Student: The target is the phosphocarrier protein HPr from Bacillota: MNNMNKMKIRLNATADVQEFVRAAEKCDFDIDIQYDSTIVDAKSILGIFSLGLAKIFTVNCHGENAEFVDAIQKFAVA

The starting design is an antibody Fv: VH: QVQLVQSGAEVKKPGASVKVSCKASGYTFDLLVIHWVRQAPGQGLEWMGYILADIDYTKYNEKFKGKATMTSDTSASTAYMELSSLRSDDTAVYYCARQEISERTFAYWGQGTTVTVSS VL: DIVMTQSPSTLSASVGDRVTITCKASQSIGDNLAWYQQKPGKAPKLLISDASSLESGVPSRFSGSGSGTEFTLTISSLQPDDFATYFCQQANWDSSTFGQGTKLEIK

Structure prediction before any mutation:
Amino acid sequence: MNNMNKMKIRLNATADVQEFVRAAEKCDFDIDIQYDSTIVDAKSILGIFSLGLAKIFTVNCHGENAEFVDAIQKFAVA
Amino acid sequence: QVQLVQSGAEVKKPGASVKVSCKASGYTFDLLVIHWVRQAPGQGLEWMGYILADIDYTKYNEKFKGKATMTSDTSASTAYMELSSLRSDDTAVYYCARQEISERTFAYWGQGTTVTVSS
Amino acid sequence: DIVMTQSPSTLSASVGDRVTITCKASQSIGDNLAWYQQKPGKAPKLLISDASSLESGVPSRFSGSGSGTEFTLTISSLQPDDFATYFCQQANWDSSTFGQGTKLEIK
């Protein structure tokens, strides 16, 4: 069974991180971004940079927002 | 070795503006994150915000939105903070501090810039 | 908005004393707390990160403990160089708040 609103993404450039964070900031619910065992706030640009670029992240939304899902589809990985 | 060197002390009249500089040297290829912290005479430390110079991204403490403007010149490895519409209660020492991208704390500080606002 | 409250505001002590400074957060901050030392006319110096991790070059008489909302800085045997003002800091990735400071004075 899928966990609600989990997606896998890759952010290859600093501009990708900035675009992702801007989209996440528009959501009124918490969003987690995870690499390996480390979880940070997806709305924190410095937190995401501390995880590194070009890694596969798991995004966990604690709510639903179709506009957010649409905005980050370009970063999706299989 | 990481060093932050700030511009010299400033004396201003109420209503004026001041621009403080913070030149970073000795840093690695990591992103340049400069925080600004003020300390009024005899008072504690007050976080004002930061700039991530590489992408010109700023985050302000709400208290200082409209008062402070943070900018940078990445070619000179220099961050700036401009204070507008100065009042006497803007009199303080203003520090820049560098955050390493893997840390949440400030291991490297500038020497501070004293800004005095008096009539 | 997280408020960081230190106690005491001023602490008088003698060389050799064990001293403890407390910092309370208005909500849980996990272990995202740092301690700084500041001497007059100088920039703050980072002593402890992540509530208990001692920075390189900081004497082992300094220690930090706590998590959640209550944290302590302890100096096990006070030295002359330790008379200063101490600040705690809640250090999130995108924001920061300092406590009001504790001035440690010679008795």

How does it sit on HPr?

Tutor: Every pose and effect here comes from comparing computationally predicted interfaces, not from measurement. Numbering is sequential along each chain, and binder residues carry VH or VL.

VH V33 and VH Y50 rest against target L46. VH L31, L52, I55 and I101 gather around target F49, with VH I55 also reaching target Q18, while VH Y57 meets target I45. VL W93 covers target L46, G47 and S50, and VL D94 hydrogen-bonds to target S44.

Student: Round 1 makes VH Q99L in CDR-H3 and VL D94E in CDR-L3. The glutamine grazes target L46, and the aspartate bonds to target S44. Would this variant outcompete the starting design?

Tutor: Yes, it is predicted to, and it becomes the parent, the design that edits build on. VL E94 keeps the bond to target S44, touches L46 and adds hydrogen bonds to the backbone of I45 and L46. VH L99 still only grazes target L46, while VH I101 gains target S50. Glutamate's extra carbon probably brings its carboxylate within reach of the backbone, though neither edit is tested alone.

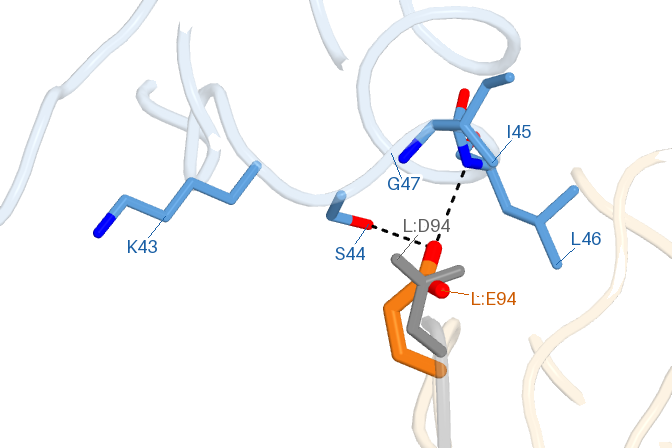
VL D94E beside target K43 through G47, with the old side chain gray, the new one orange and target residues blue. Dashes in these pictures mark polar contacts in a single prediction; the description keeps to bonds found in a majority of the models.

Student: Round 2 makes VH Y57W in CDR-H2. In the parent, the tyrosine touches target I45 and hydrogen-bonds to E25. Does the edit hurt or help?

Tutor: It helps predicted binding and joins the parent. The hydrogen bond goes, but tryptophan spreads over target Q18, V21, R22, E25 and I45. Its broader ring likely gains more by covering hydrophobic residues and the carbon stems of polar ones than it loses with that bond.

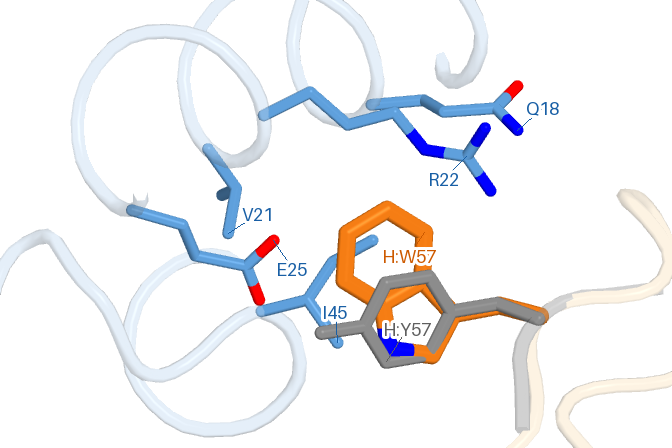
VH Y57W beside target Q18, V21, R22, E25 and I45.

Student: Round 3 pairs VH W57Y with VL W93G. The first tryptophan covers that patch, and the second covers target V40, L46, G47 and S50. Better binder, worse binder, or equivalent?

Tutor: A far worse binder, as modelled, so the parent stays. VH Y57 returns to target E25 and I45, and VL G93 merely brushes target L46. VH L52 picks up target L46, but that apparently cannot replace two broad rings.

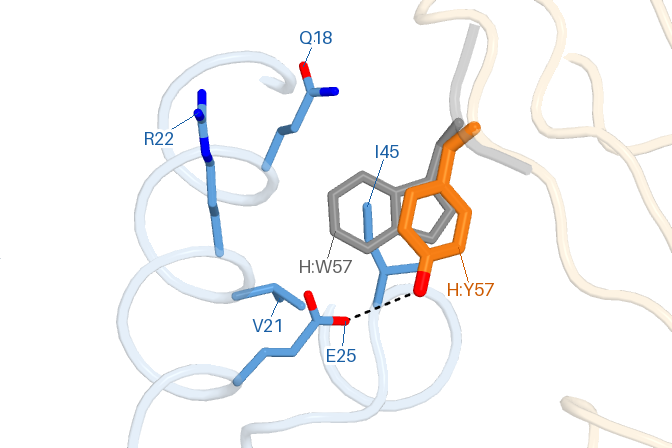
VH W57Y beside target Q18, V21, R22, E25 and I45.

Student: Round 4 combines VH I55L in CDR-H2 with VL W93G. The isoleucine now touches target Q18, and the tryptophan covers target V40, L46, G47 and S50. Would this outcompete the parent?

Tutor: No, it is expected to lose, and neither edit is kept. VH L55 reaches target T14, Q18 and F49, VH L99 settles against target L46, and VH R104 bonds to target S50. VL G93, however, only skims target S44. Losing the ring probably outweighs those gains.

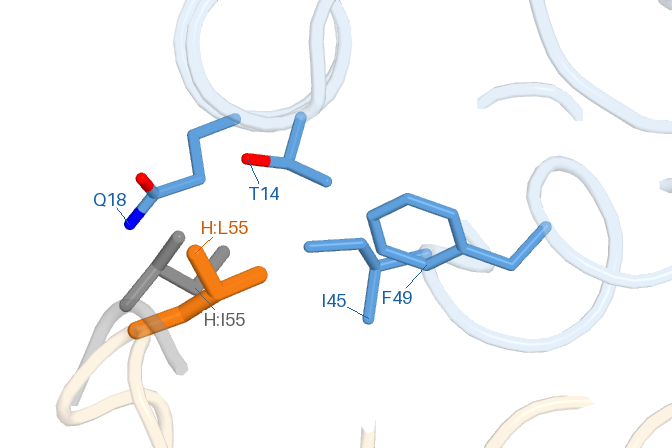
VH I55L beside target T14, Q18, I45 and F49.

Student: Round 5 makes VH W57N and VL E94N. The tryptophan covers the patch around target V21, and the glutamate bonds to target S44 and the backbone of I45 and L46. Does this hurt or help?

Tutor: It hurts predicted binding badly, so the parent stands. VH N57 retains only target I45, and VL N94 holds target S44 without the backbone bonds. Asparagine seems too small for either job, though the cost cannot be split between them.

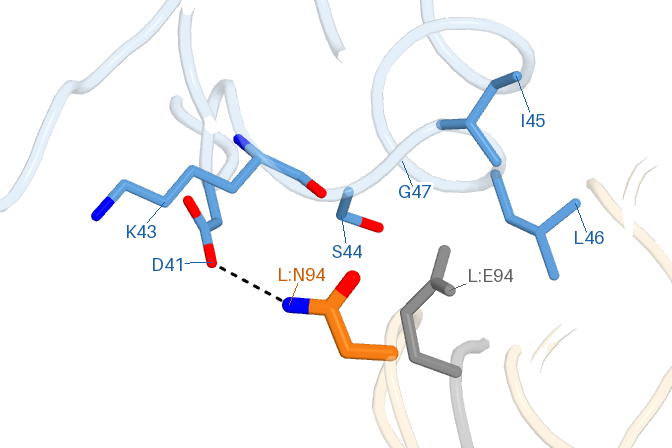
VL E94N beside target D41 and K43 through G47.

Student: Round 6 makes VH L99E and VH I101Y, both in CDR-H3. The leucine grazes target L46, and the isoleucine rests on target S50. Better, worse, or equivalent?

Tutor: Much worse in the prediction, and both are dropped. VH E99 still hardly meets target L46, while VH Y101 trades target S50 for a hydrogen bond to the backbone of F49. A charge near a hydrophobic surface may be costly, or the tyrosine may fit poorly.

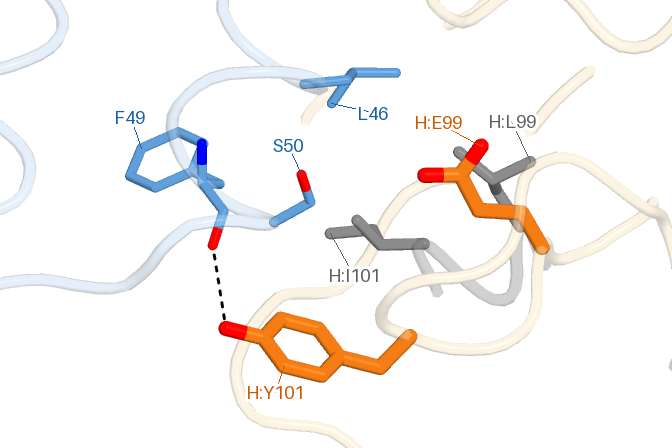
VH I101Y and VH L99E beside target L46, F49 and S50.

Student: Round 7 makes VH Y50W in CDR-H2 and VH I101S. The old residues touch target L46 and S50, respectively. Would this outcompete the parent?

Tutor: No, it is predicted to lose by a wide margin. VH W50 touches both target I45 and L46, but VH S101 has no stable contact. The lost packing could be responsible, as could a ring too bulky for its place.

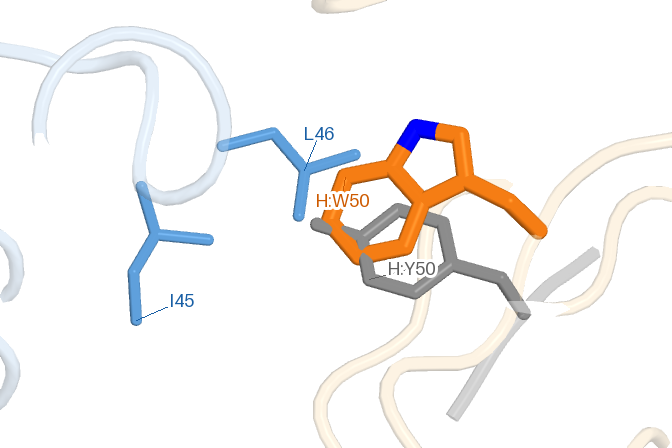
VH Y50W beside target I45 and L46.

Student: Round 8 makes VH Y50K and VH L99W. The tyrosine lies against target L46, which the leucine just brushes. Does the pair hurt or help?

Tutor: It hurts modelled binding severely. No reliable pose emerges, so the new contacts are unknown. Placing both a charge and extra bulk near target L46 plausibly disrupts the fit.

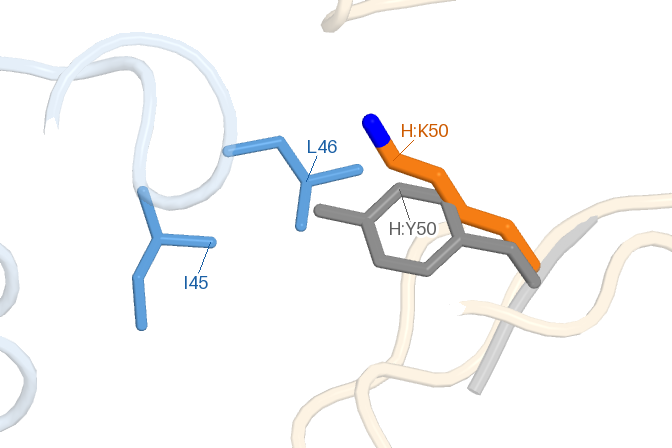
VH Y50K beside target I45 and L46, with the variant laid onto the parent's pose.

Student: Round 9 makes VH Y50R alone, replacing the same ring on target L46. Better binder, worse binder, or equivalent?

Tutor: A far worse binder, by prediction. Arginine only skims target I45 and L46. Here the effect belongs to one position, and it suggests that a flexible, charged side chain substitutes poorly for an aromatic ring against these hydrophobic residues.

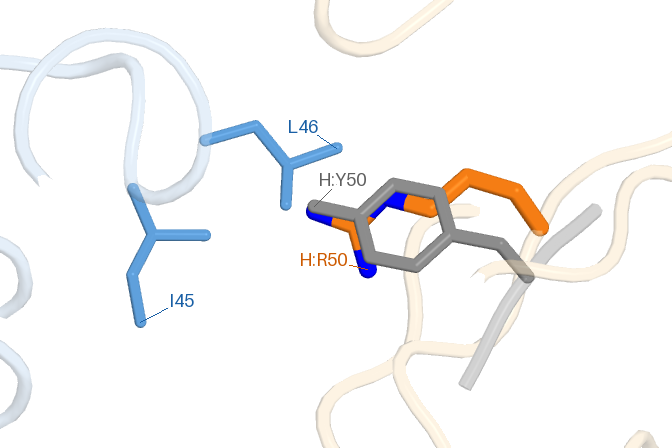
VH Y50R beside target I45 and L46.

Student: Round 10 makes VH W57S and VL W93M. One tryptophan covers the patch around target V21, the other target V40, L46, G47 and S50. Would this outcompete the parent?

Tutor: No, it is expected to fall far behind, and its pose is too uncertain to read contacts from. Serine is tiny, and methionine, although hydrophobic, lacks a flat face, so both patches probably lose cover.

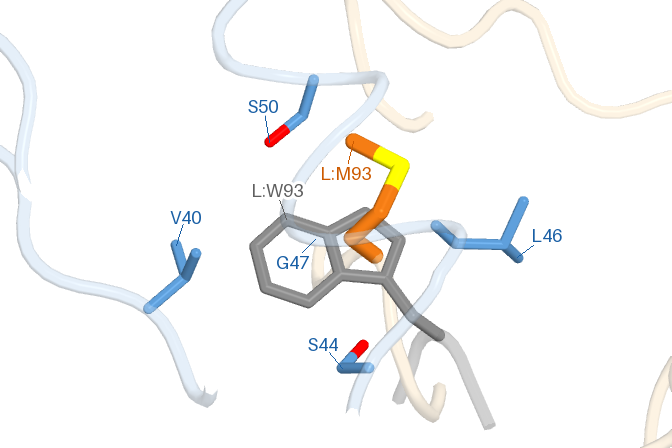
VL W93M beside target V40, S44, L46, G47 and S50.

Student: Round 11 pairs VH W57Y with VL N92A. The tryptophan spans target Q18, V21, R22, E25 and I45, while the asparagine has no lasting target contact. Does this hurt or help?

Tutor: It greatly hurts predicted binding. VH Y57 again holds just target E25 and I45, VH L52 gains target L46, and VL A92 makes no lasting contact either. Undoing round 2 likely explains some of the loss. The asparagine might also support its loop, but the contacts do not show that.

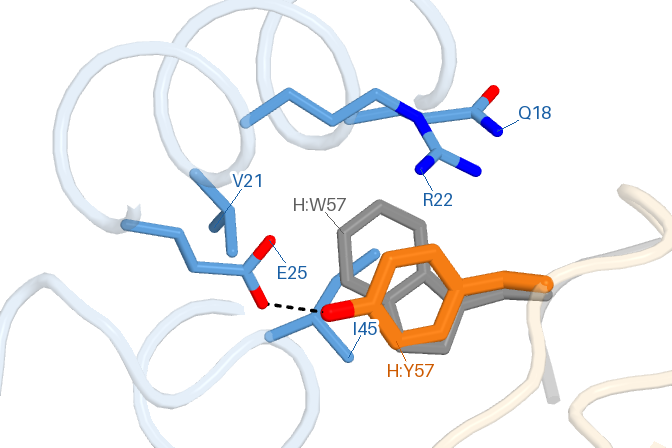
VH W57Y beside target Q18, V21, R22, E25 and I45.

Student: Round 12 makes VH Y50F, taking the hydroxyl off the ring that touches target L46. Better, worse, or equivalent?

Tutor: Worse, as computed, so tyrosine stays. Phenylalanine still lies against target L46, and VL E94 gains contact there too. The contacts do not explain the drop. The hydroxyl may help position neighboring binder residues, since the ring alone seems insufficient.

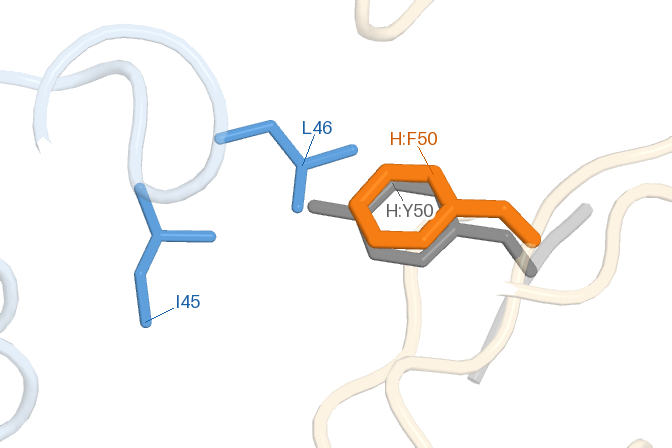
VH Y50F beside target I45 and L46.

Student: Round 13 makes VH Y50Q and VH L52N in CDR-H2, where the old residues meet target L46 and F49, respectively. Would this outcompete the parent?

Tutor: No, it is predicted to lose heavily, with no trustworthy pose. Polar amides are probably poor partners for leucine and phenylalanine, whose side chains offer no hydrogen bonds to replace those made with water.

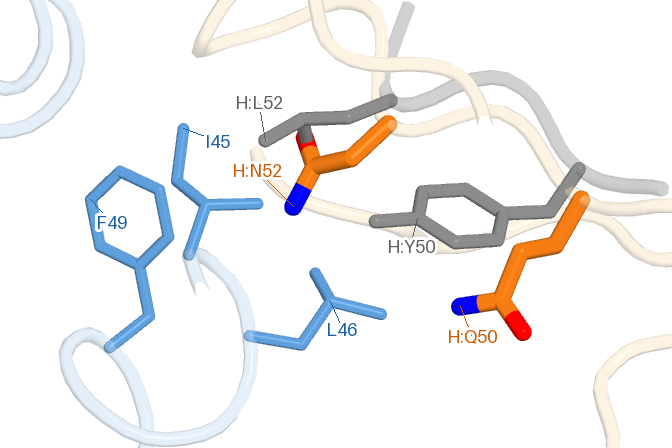
VH L52N and VH Y50Q beside target I45, L46 and F49, with the variant laid onto the parent's pose.

Student: Round 14 makes VH V33N in CDR-H1 and VH L99M. The valine rests on target L46, and the leucine grazes it. Does this hurt or help?

Tutor: Neither: predicted binding is about the same, and the parent is retained. VH N33 has no stable contact, VH M99 still grazes target L46, and VH L52 gains target I45 and L46. That gain may compensate, or the valine may contribute little.

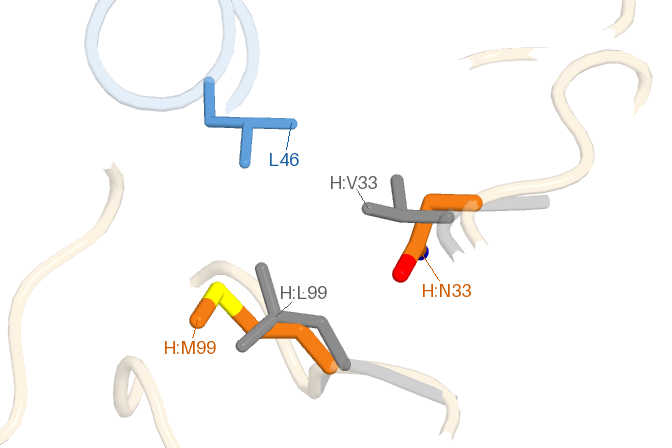
VH V33N and VH L99M beside target L46.

Student: Round 15 combines VH Y50F with VH L52V. The tyrosine touches target L46, and the leucine target F49. Better binder, worse binder, or equivalent?

Tutor: A worse binder, as modelled. VH F50 keeps target L46, but VH V52 loses target F49 and only brushes L46, while VH I55 picks up target F49. Valine may be too short, but VH Y50F already loses alone, so the valine's share is unclear.

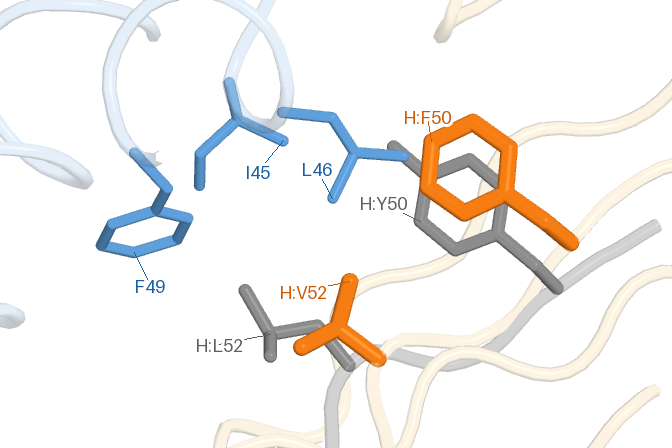
VH Y50F and VH L52V beside target I45, L46 and F49.

Student: Round 16 makes VH D54E and VH I55L in CDR-H2. The aspartate has no stable target contact, and the isoleucine touches target Q18. Would this outcompete the parent?

Tutor: Yes, it is predicted to, and both edits are kept. VH E54 makes no stable contact either, while VH L55 reaches target T14, Q18 and F49, as in round 4, where losing VL W93 may have masked a benefit. Leucine branches farther from the backbone, which plausibly suits this spot, though neither edit is isolated.

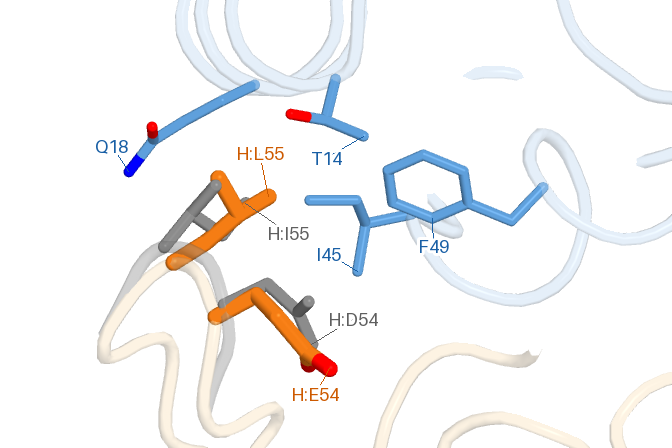
VH I55L and VH D54E beside target T14, Q18, I45 and F49.

Student: Which design is best overall?

Tutor: The one from round 16, predicted to bind far better than the start. It carries VH D54E, I55L, Y57W and Q99L, plus VL D94E: VH: QVQLVQSGAEVKKPGASVKVSCKASGYTFDLLVIHWVRQAPGQGLEWMGYILAELDWTKYNEKFKGKATMTSDTSASTAYMELSSLRSDDTAVYYCARLEISERTFAYWGQGTTVTVSS VL: DIVMTQSPSTLSASVGDRVTITCKASQSIGDNLAWYQQKPGKAPKLLISDASSLESGVPSRFSGSGSGTEFTLTISSLQPDDFATYFCQQANWESSTFGQGTKLEIK

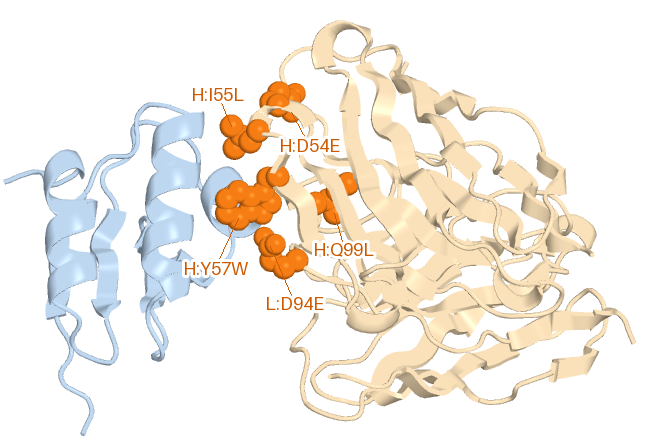
The whole final complex, with the target pale blue, the binder pale orange and side chains that differ from the start as orange spheres.

Student: What does this target want from a binder?

Tutor: The predictions favor broad hydrophobic cover around target I45, L46 and F49, with a polar anchor beside it. That means tryptophan at VH 57 for the patch around target V21, tyrosine at VH 50 against target L46, and tryptophan at VL 93 across target V40, L46, G47 and S50. Leucines at VH 31, 52 and 55 surround target F49, VH I101 meets target S50, and glutamate at VL 94 reaches target S44 and the adjacent backbone. Only the preferences at VH 50 and 57 rest on single edits.

The predictions disfavor shrinking either tryptophan or replacing VH Y50, even with phenylalanine and especially with a positive charge. Paired edits also caution against shortening VL E94 or changing VH L52 or I101. VH 33 and 99 look more tolerant, though both variants with a charge or a large ring at VH 99 fare badly.